The target is Low temperature requirement C protein from Bacillota, or possibly one domain of it: MTERQMNEVEKKARDWLVERGVTIDDIAELVYFLQVKYHPDLQLEVCKDNVDKVLRKREVQNAIITGIQLDVLAEKKLLEDPLQGIIDRDEGLYG

The starting design is a 90-residue minibinder: MKKRKLTKKEKKEIIKEIAKDLEEGGEDFIKNPEKFSSEEWIAFAISLLGSIHRKIEEKFGVELGFGKFTHAEIAEIAFEAVKEIEKKLQ

Folding the sequences together gives this model.
């Protein structure tokens, strides 16, 4: 693949995943680990390519940015009520 | 918060907690893997890795940082938690 110009939303989403401890390689390795016994012909390189393709989707990028921002603010108790209280009570919604 | 590596005991504790979370919320992915698209598996992986990072910082009051060692630790915890639940569900 030739180098392409990445828009600001995609770049921000990818950078924030890394800041939260999640790299493309980590995602792909976990997906591979979970799926290879059900798909013995699965290659790690295919998993990496699929992760990259999913991260190019605007709706995925938007969801990542929104979710990470909420998680960061909630962890620091910086959200206003009622949202802060809702997230504190429903901590399982995002993981 | 202090930047540090987890102790062996802390790591084992988190693995057990994440395995319990997977049993409660991730069981369908593990028991019925063929139901889910590649996009759903990738979202699951992102959610799992992110929640491990968040749970460690909240539970132990540590700042893990974002270097290569931190990523390897989080991935190891994810693999071990999944192995634990796969054994239980087998």
């Amino acid at each position: 693949m030739t180098e392409r110009q990445m828009n600001e939303v995609e770049k921000k989403a990818r950078d924030w995943l890394v800041e939260r401890g999640v790299t493309i390689d980590d995602i792909a390795e976990l997906v591979y680990f979970l799926q290879v016994k059900y798909h013995p012909d699965l290659q790690l390189e295919v998993c990496k390519d699929n992760v990259d393709k999913v991260l190019r989707k605007r709706e995925v990028q938007n969801a990542i940015i929104t979710g990470i921002q909420l998680d960061v603010l909630a962890e620091k108790k910086l959200l206003e009520d009622p949202l802060q209280g809702i997230i504190d009570r429903d901590e399982g919604l995002y993981g | 918060m202090k930047k540090r590596k987890l102790t062996k005991k802390e790591k084992k504790e988190i693995i057990k907690e994440i395995a319990k979370d997977l049993e409660e919320g991730g069981e369908d992915f593990i028991k019925n893997p063929e139901k889910f698209s590649s996009e759903e598996w990738i979202a699951f992986a992102i959610s799992l890795l992110g929640s491990i990072h968040r749970k460690i910082e909240e539970k132990f009051g540590v700042e893990l940082g974002f270097g290569k060692f931190t990523h390897a630790e989080i991935a190891e915890i994810a693999f071990e938690a999944v192995k634990e639940i796969e054994k239980k569900l087998q």

The site is mostly helical. Target residues I27, L30, V31, F33 and L34 form a nonpolar stretch, with the G21 to T23 loop at one end and Y38 at the other, while acidic residues such as D71 and E75 line another part. The binder meets the site mainly through helices 3 and 4. All structures and outcomes here are computed predictions, so experiments might show something different. Each round makes changes to the best binder so far, called the reference.

Q: Binder loop residue G25 has no steady contact with the target. If I introduce G25N, does predicted binding go down?

A: No, it holds steady. N25 finds no lasting partner either, which probably explains the tolerance, although binder F66 gains contact with target V18. The change is not kept.

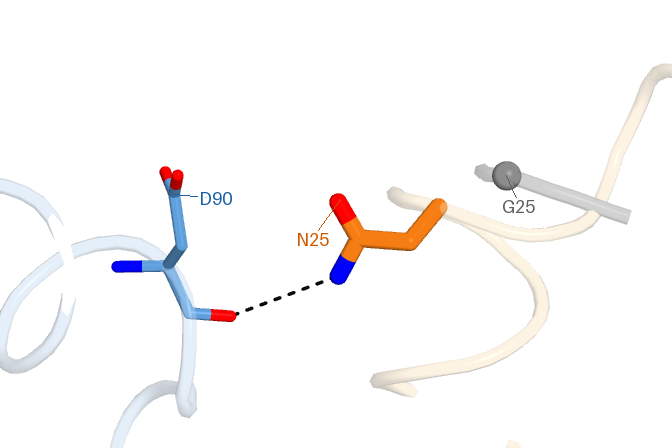
G25N near target D90, with the old residue gray, the new one orange and the target blue. Throughout, dashed lines are the polar contacts of just the one model drawn; the text counts only contacts that most of the models share.

Q: L48, in binder helix 3, rests against target L30. In what direction, if any, would L48V move predicted binding?

A: No direction; it stays put, as does the reference. Valine still reaches target L30, so a smaller nonpolar side chain seems sufficient.

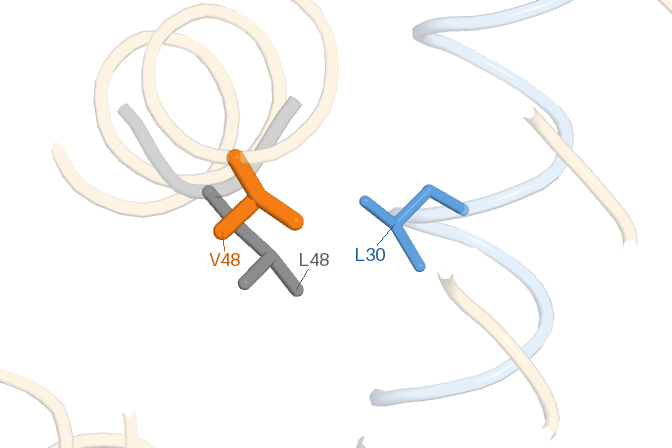
L48V beside target L30.

Q: H71, in binder helix 4, lies against target G21 and T23. Suppose someone swaps in H71L. Would that be an upgrade for modelled binding?

A: No, a downgrade, and H71 stays. The variant cannot be placed reliably, so its contacts are unknown. A flat, polar ring may suit this loop's backbone and threonine better than leucine does.

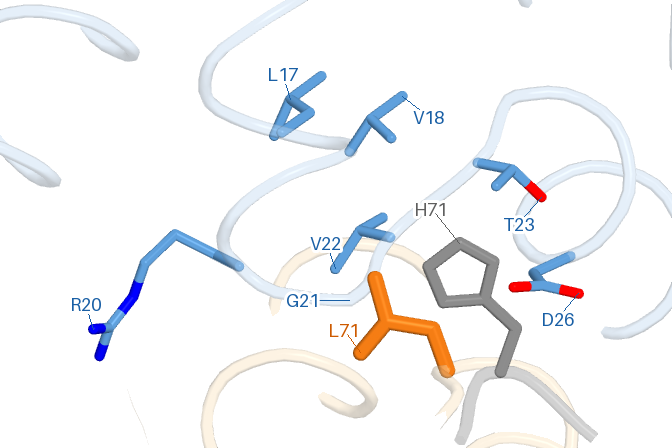
H71L laid onto the reference pose, near target G21, V22, T23 and D26.

Q: Binder L48 touches target L30, while its neighbor L49 spans target V22, D26, I27 and L30. If the binder carried L48Q and L49M, would its predicted binding get stronger?

A: No, it would weaken instead, and both are dropped. No dependable bound arrangement emerges. Glutamine brings polarity to a greasy patch and methionine is more flexible than leucine, so either could be responsible.

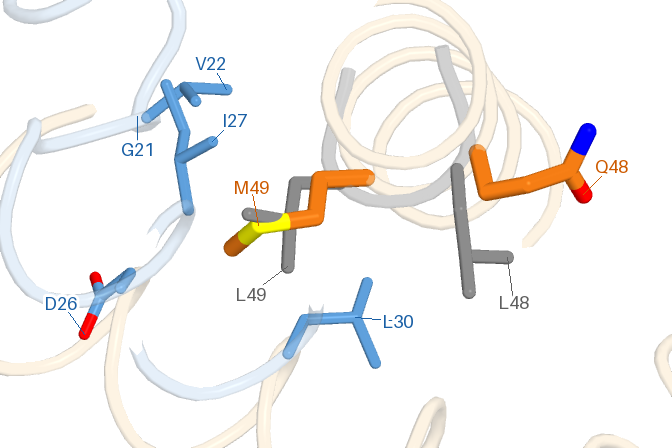
L48Q and L49M with target V22, D26, I27 and L30.

Q: E57, in binder helix 3, sits close to target E75. Could E57S cost the binder some of its predicted grip?

A: No, the grip tightens, and this becomes the reference. Serine only grazes target E75, and binder E58 no longer sits near target E91. Less repulsion between negative charges is the likely benefit.

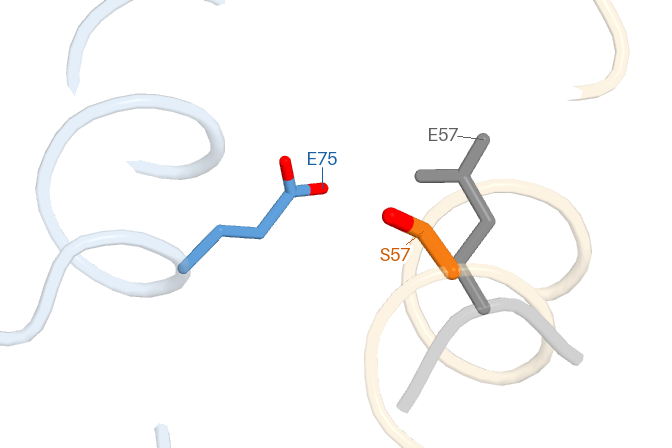
E57S beside target E75.

Q: In binder helix 3, I46 touches target I27, and L49 covers target V22, D26, I27 and L30. If I introduce I46T and L49I, does computed binding go down?

A: Yes, it drops, and the reference stands. The binder's placement becomes uncertain. Threonine shrinks the nonpolar surface, and isoleucine branches closer to the backbone than leucine; either might spoil the fit.

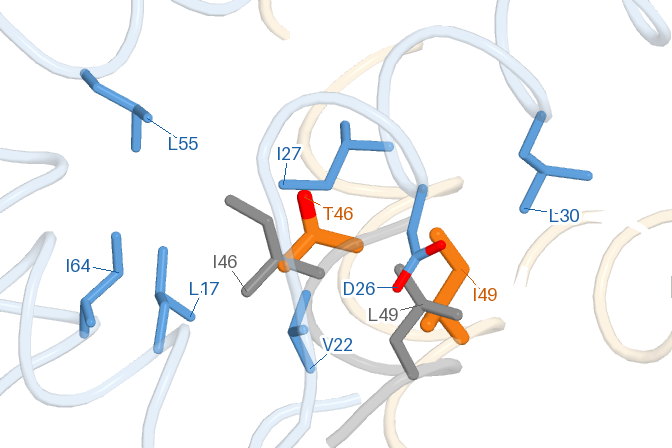
I46T and L49I among target residues including V22, I27, L30 and I64.

Q: Binder loop residue E34 has no consistent target partner. In what direction, if any, would E34Q move predicted binding?

A: Neither up nor down, so E34 stays. Glutamine just brushes target Y38, suggesting that the charge here matters little.

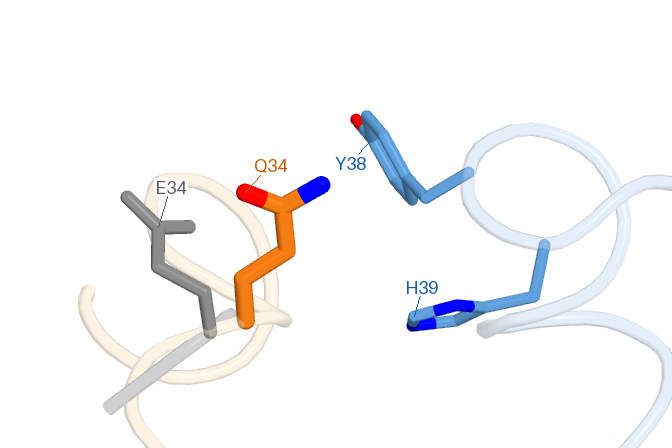
E34Q near target Y38 and H39.

Q: In binder helix 4, A75 lightly touches target D26, and E86 forms a salt bridge with target K37. Would swapping in A75F and E86D be an upgrade for predicted binding?

A: No, a downgrade, and neither is kept. Without a trustworthy pose, the cause stays open: phenylalanine may crowd the target helix, or the shorter aspartate may fail to reach the lysine.

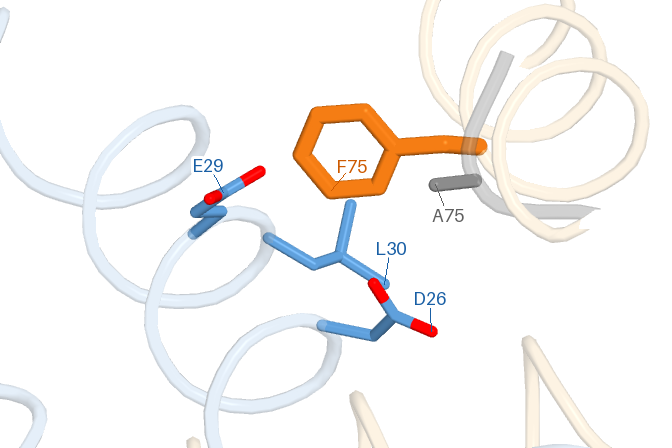
A75F facing target D26, E29 and L30.

Q: D21, in binder helix 1, lies near the similarly charged target D90. Binder H71 touches target G21 and T23 and, in this reference, hydrogen bonds to target D26. With D21E and H71L, would modelled binding get stronger?

A: No, it would weaken sharply, and the reference stands. The new contacts cannot be read with confidence. Leucine cannot make histidine's hydrogen bond and is already unfavorable alone, though D21E, which retains the negative charge, may add to the loss.

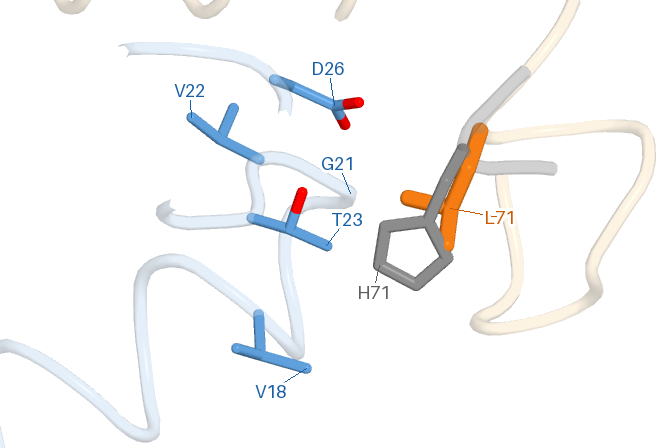
H71L with target V18, G21, V22, T23 and D26.

Q: In binder helix 3, W41 leans on target L34 and Q35, and E58 sits near target D88. Could W41I and E58S cost the binder some of its predicted grip?

A: No, the grip tightens greatly, and both enter the reference. I41 fits against target V31 and Q35, while S58 has no steady partner. Binder I30 now meets target L34 as binder V82 loses it, and target Y38 gains a backbone hydrogen bond from binder K31 and contact with binder E34. The smaller isoleucine may let this region settle closer, and serine probably relieves repulsion, but their contributions cannot be separated.

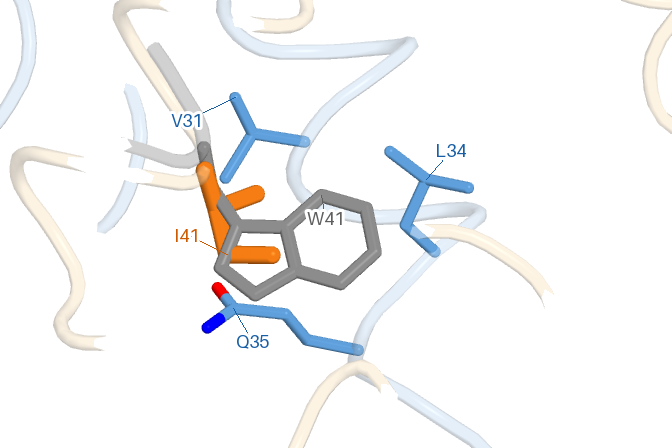
W41I with target V31, L34 and Q35.

Q: Binder L49 still spans target V22, D26, I27 and L30. If I introduce L49V alone, does predicted binding go down?

A: Yes, it drops steeply, and L49 stays. Of those partners, valine keeps only V22. It appears too short to reach across from the target's loop to its helix.

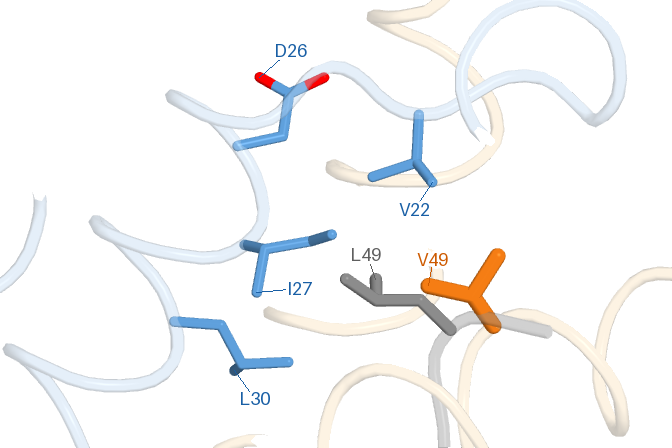
L49V with target V22, D26, I27 and L30.

Q: Binder S57 now rests on target E75, and binder loop residue G65 skims target E19. Which way, if any, would S57Y and G65E move computed binding?

A: It stays put, and neither is adopted. Tyrosine also lies against target E75, while E65 makes no lasting contact. This fits the idea that losing the negative charge at binder position 57 matters more than size.

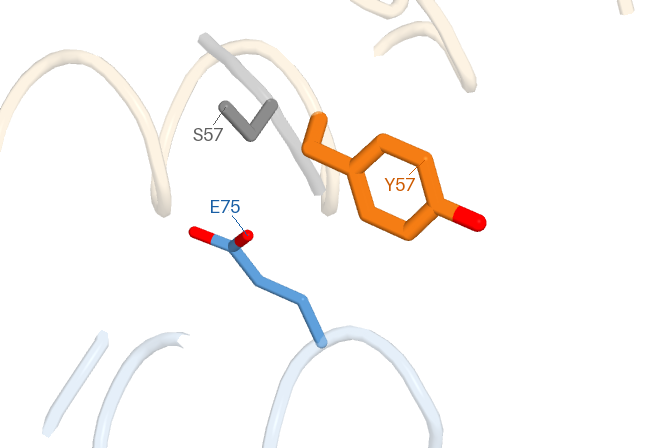
S57Y beside target E75.

Q: Binder G25 now grazes target L93 and Y94, and G50, in binder helix 3, has faint contact with target V22 and D71. Suppose someone swaps in G25N and G50L. Would that be an upgrade for predicted binding?

A: Yes, an upgrade, and both are carried forward. L50 nestles against target L17, R20, V22 and I68, although binder L49 loses target D26. N25 only brushes target L93. Since G25N alone is neutral in the starting design, G50L probably supplies the gain, filling a largely nonpolar hollow with a residue that also favors a helix.

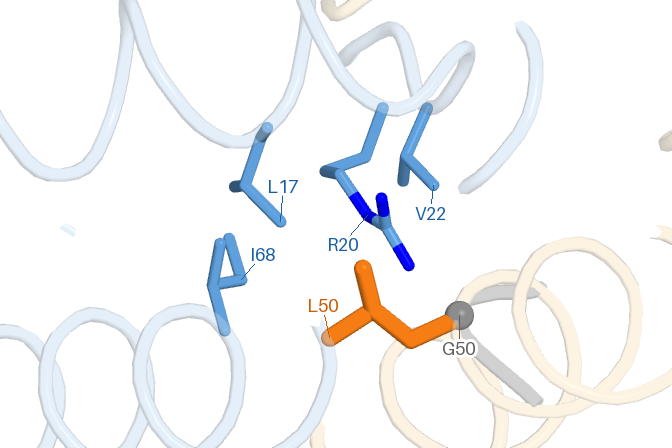
G50L with target L17, R20, V22 and I68.

Q: I42, in binder helix 3, contacts target V31, N50, V51 and V54; binder loop residue L64 has no steady partner. If the binder carried I42L and L64E, would its modelled binding get stronger?

A: No, it would weaken instead, and both are dropped. L42 keeps those partners and adds target I27, while E64 grazes target K76. Elsewhere, binder S57 gains a hydrogen bond to target E75, binder F66 reaches target W16, and binder L49 loses target L30. These contacts do not readily explain the decline.

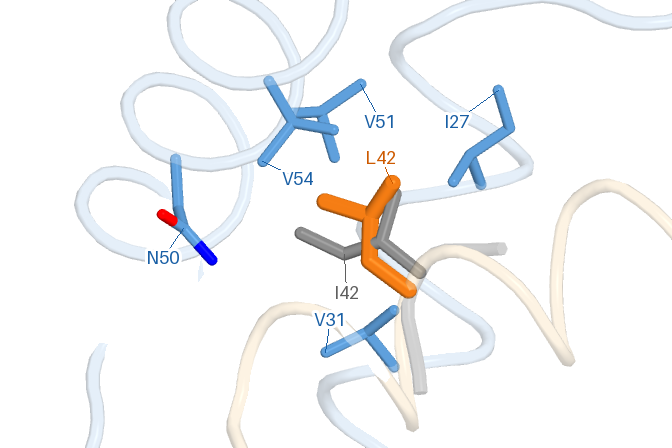
I42L with target I27, V31, N50, V51 and V54.

Q: Binder loop residue P33 sits against target Y38, and A45, in binder helix 3, against target L30. Could P33F and A45R cost the binder some of its predicted grip?

A: Yes, the grip loosens severely, and the reference stands. No convincing bound position remains. Arginine may force bulk and charge into a tight nonpolar space, and losing proline may also reshape the loop.

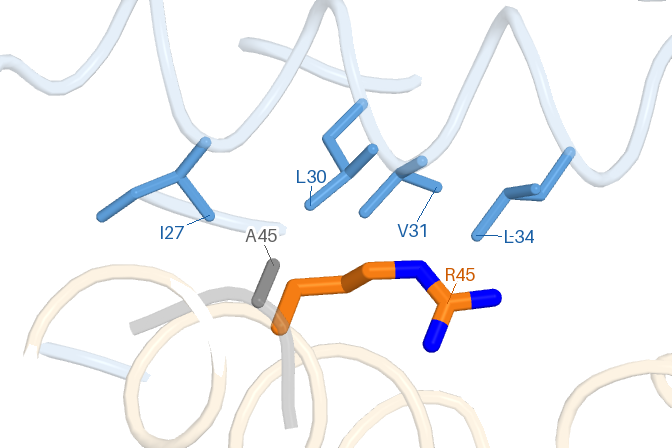
A45R with target I27, L30, V31 and L34.

Q: S38, in binder helix 3, just reaches target N50. If I introduce S38T, does predicted binding go down?

A: No, it holds steady, and S38 stays. Threonine, with its extra methyl group, sits more fully against target N50, while binder L49 loses target L30. An added contact need not bring a net benefit.

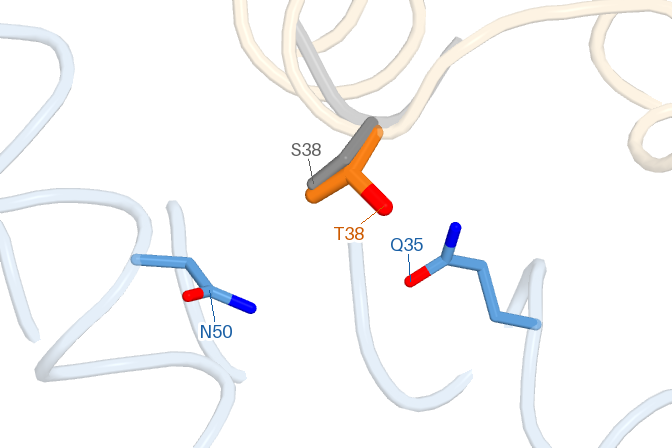
S38T near target Q35 and N50.

Q: Binder loop residue E34 now rests on target Y38. In what direction, if any, would E34Y move computed binding?

A: No direction, and the reference is unchanged. Tyrosine keeps that contact, while binder L49 loses target L30 and binder R54 loses its salt bridge to target D90. With glutamine also neutral earlier, this position seems permissive.

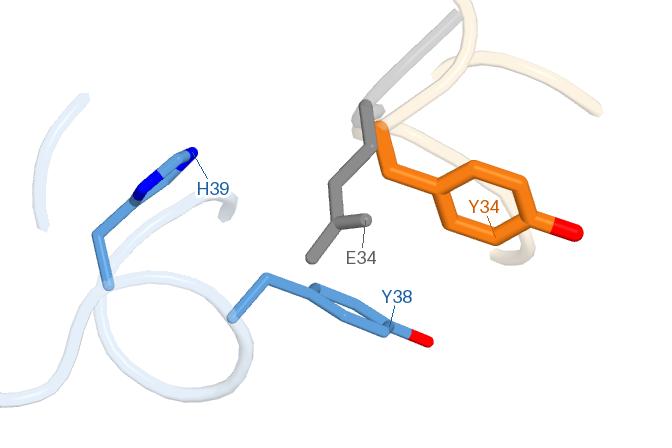
E34Y near target Y38 and H39.

Q: In binder helix 3, F44 touches target L34, and L49 touches target V22, I27 and L30. Would swapping in F44A and L49V be an upgrade for predicted binding?

A: No, a large downgrade, and neither is kept. A44 has no steady contact, and V49 retains only target V22. Binder I30, L50 and R54 also lose interactions. L49V alone is damaging enough that it could account for this, so the cost of F44A is unclear.

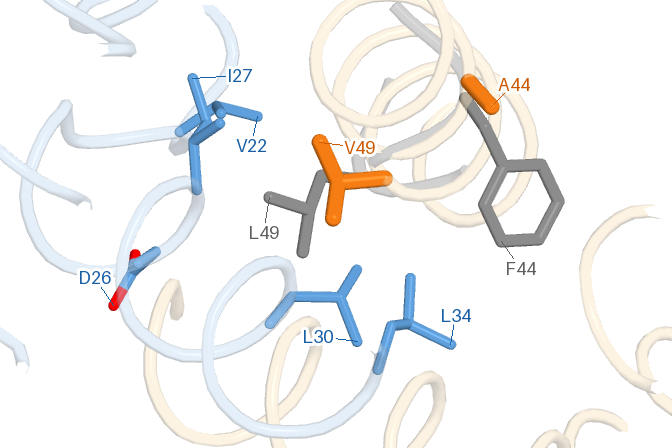
F44A and L49V with target V22, D26, I27, L30 and L34.

The best design overall carries G25N, W41I, G50L, E57S and E58S, and is predicted to bind far better than the start: MKKRKLTKKEKKEIIKEIAKDLEENGEDFIKNPEKFSSEEIIAFAISLLLSIHRKISSKFGVELGFGKFTHAEIAEIAFEAVKEIEKKLQ

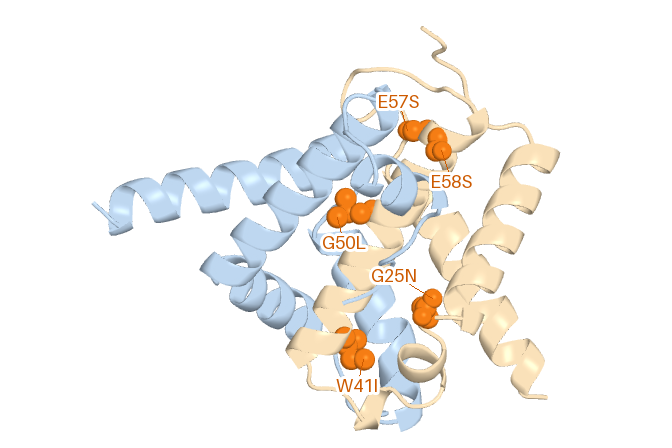
The final complex, with the target pale blue, the binder pale orange and side chains that differ from the start as orange spheres.

The predictions favor a binder whose helix 3 presents a closely fitted nonpolar face. Leucine at binder position 49 spans target V22, I27 and L30, and leucine at 50 reaches target L17 and I68. Binder I41, I42, F44, I46 and the small A45 complete that face, though the evidence for each comes from paired changes. In helix 4, the predictions favor binder H71, which hydrogen bonds to target D26. Binder F79 covers target L30 and F33 but is untested.

Near the target's acidic residues, uncharged side chains are favored at binder position 57 and possibly 58. Binder positions 25, 34, 38 and 48 tolerate the single changes tried. The predictions argue against shortening binder L49, replacing binder H71 with leucine, or facing target E75 with another acid, and more tentatively against putting polar or bulky charged residues into the nonpolar face.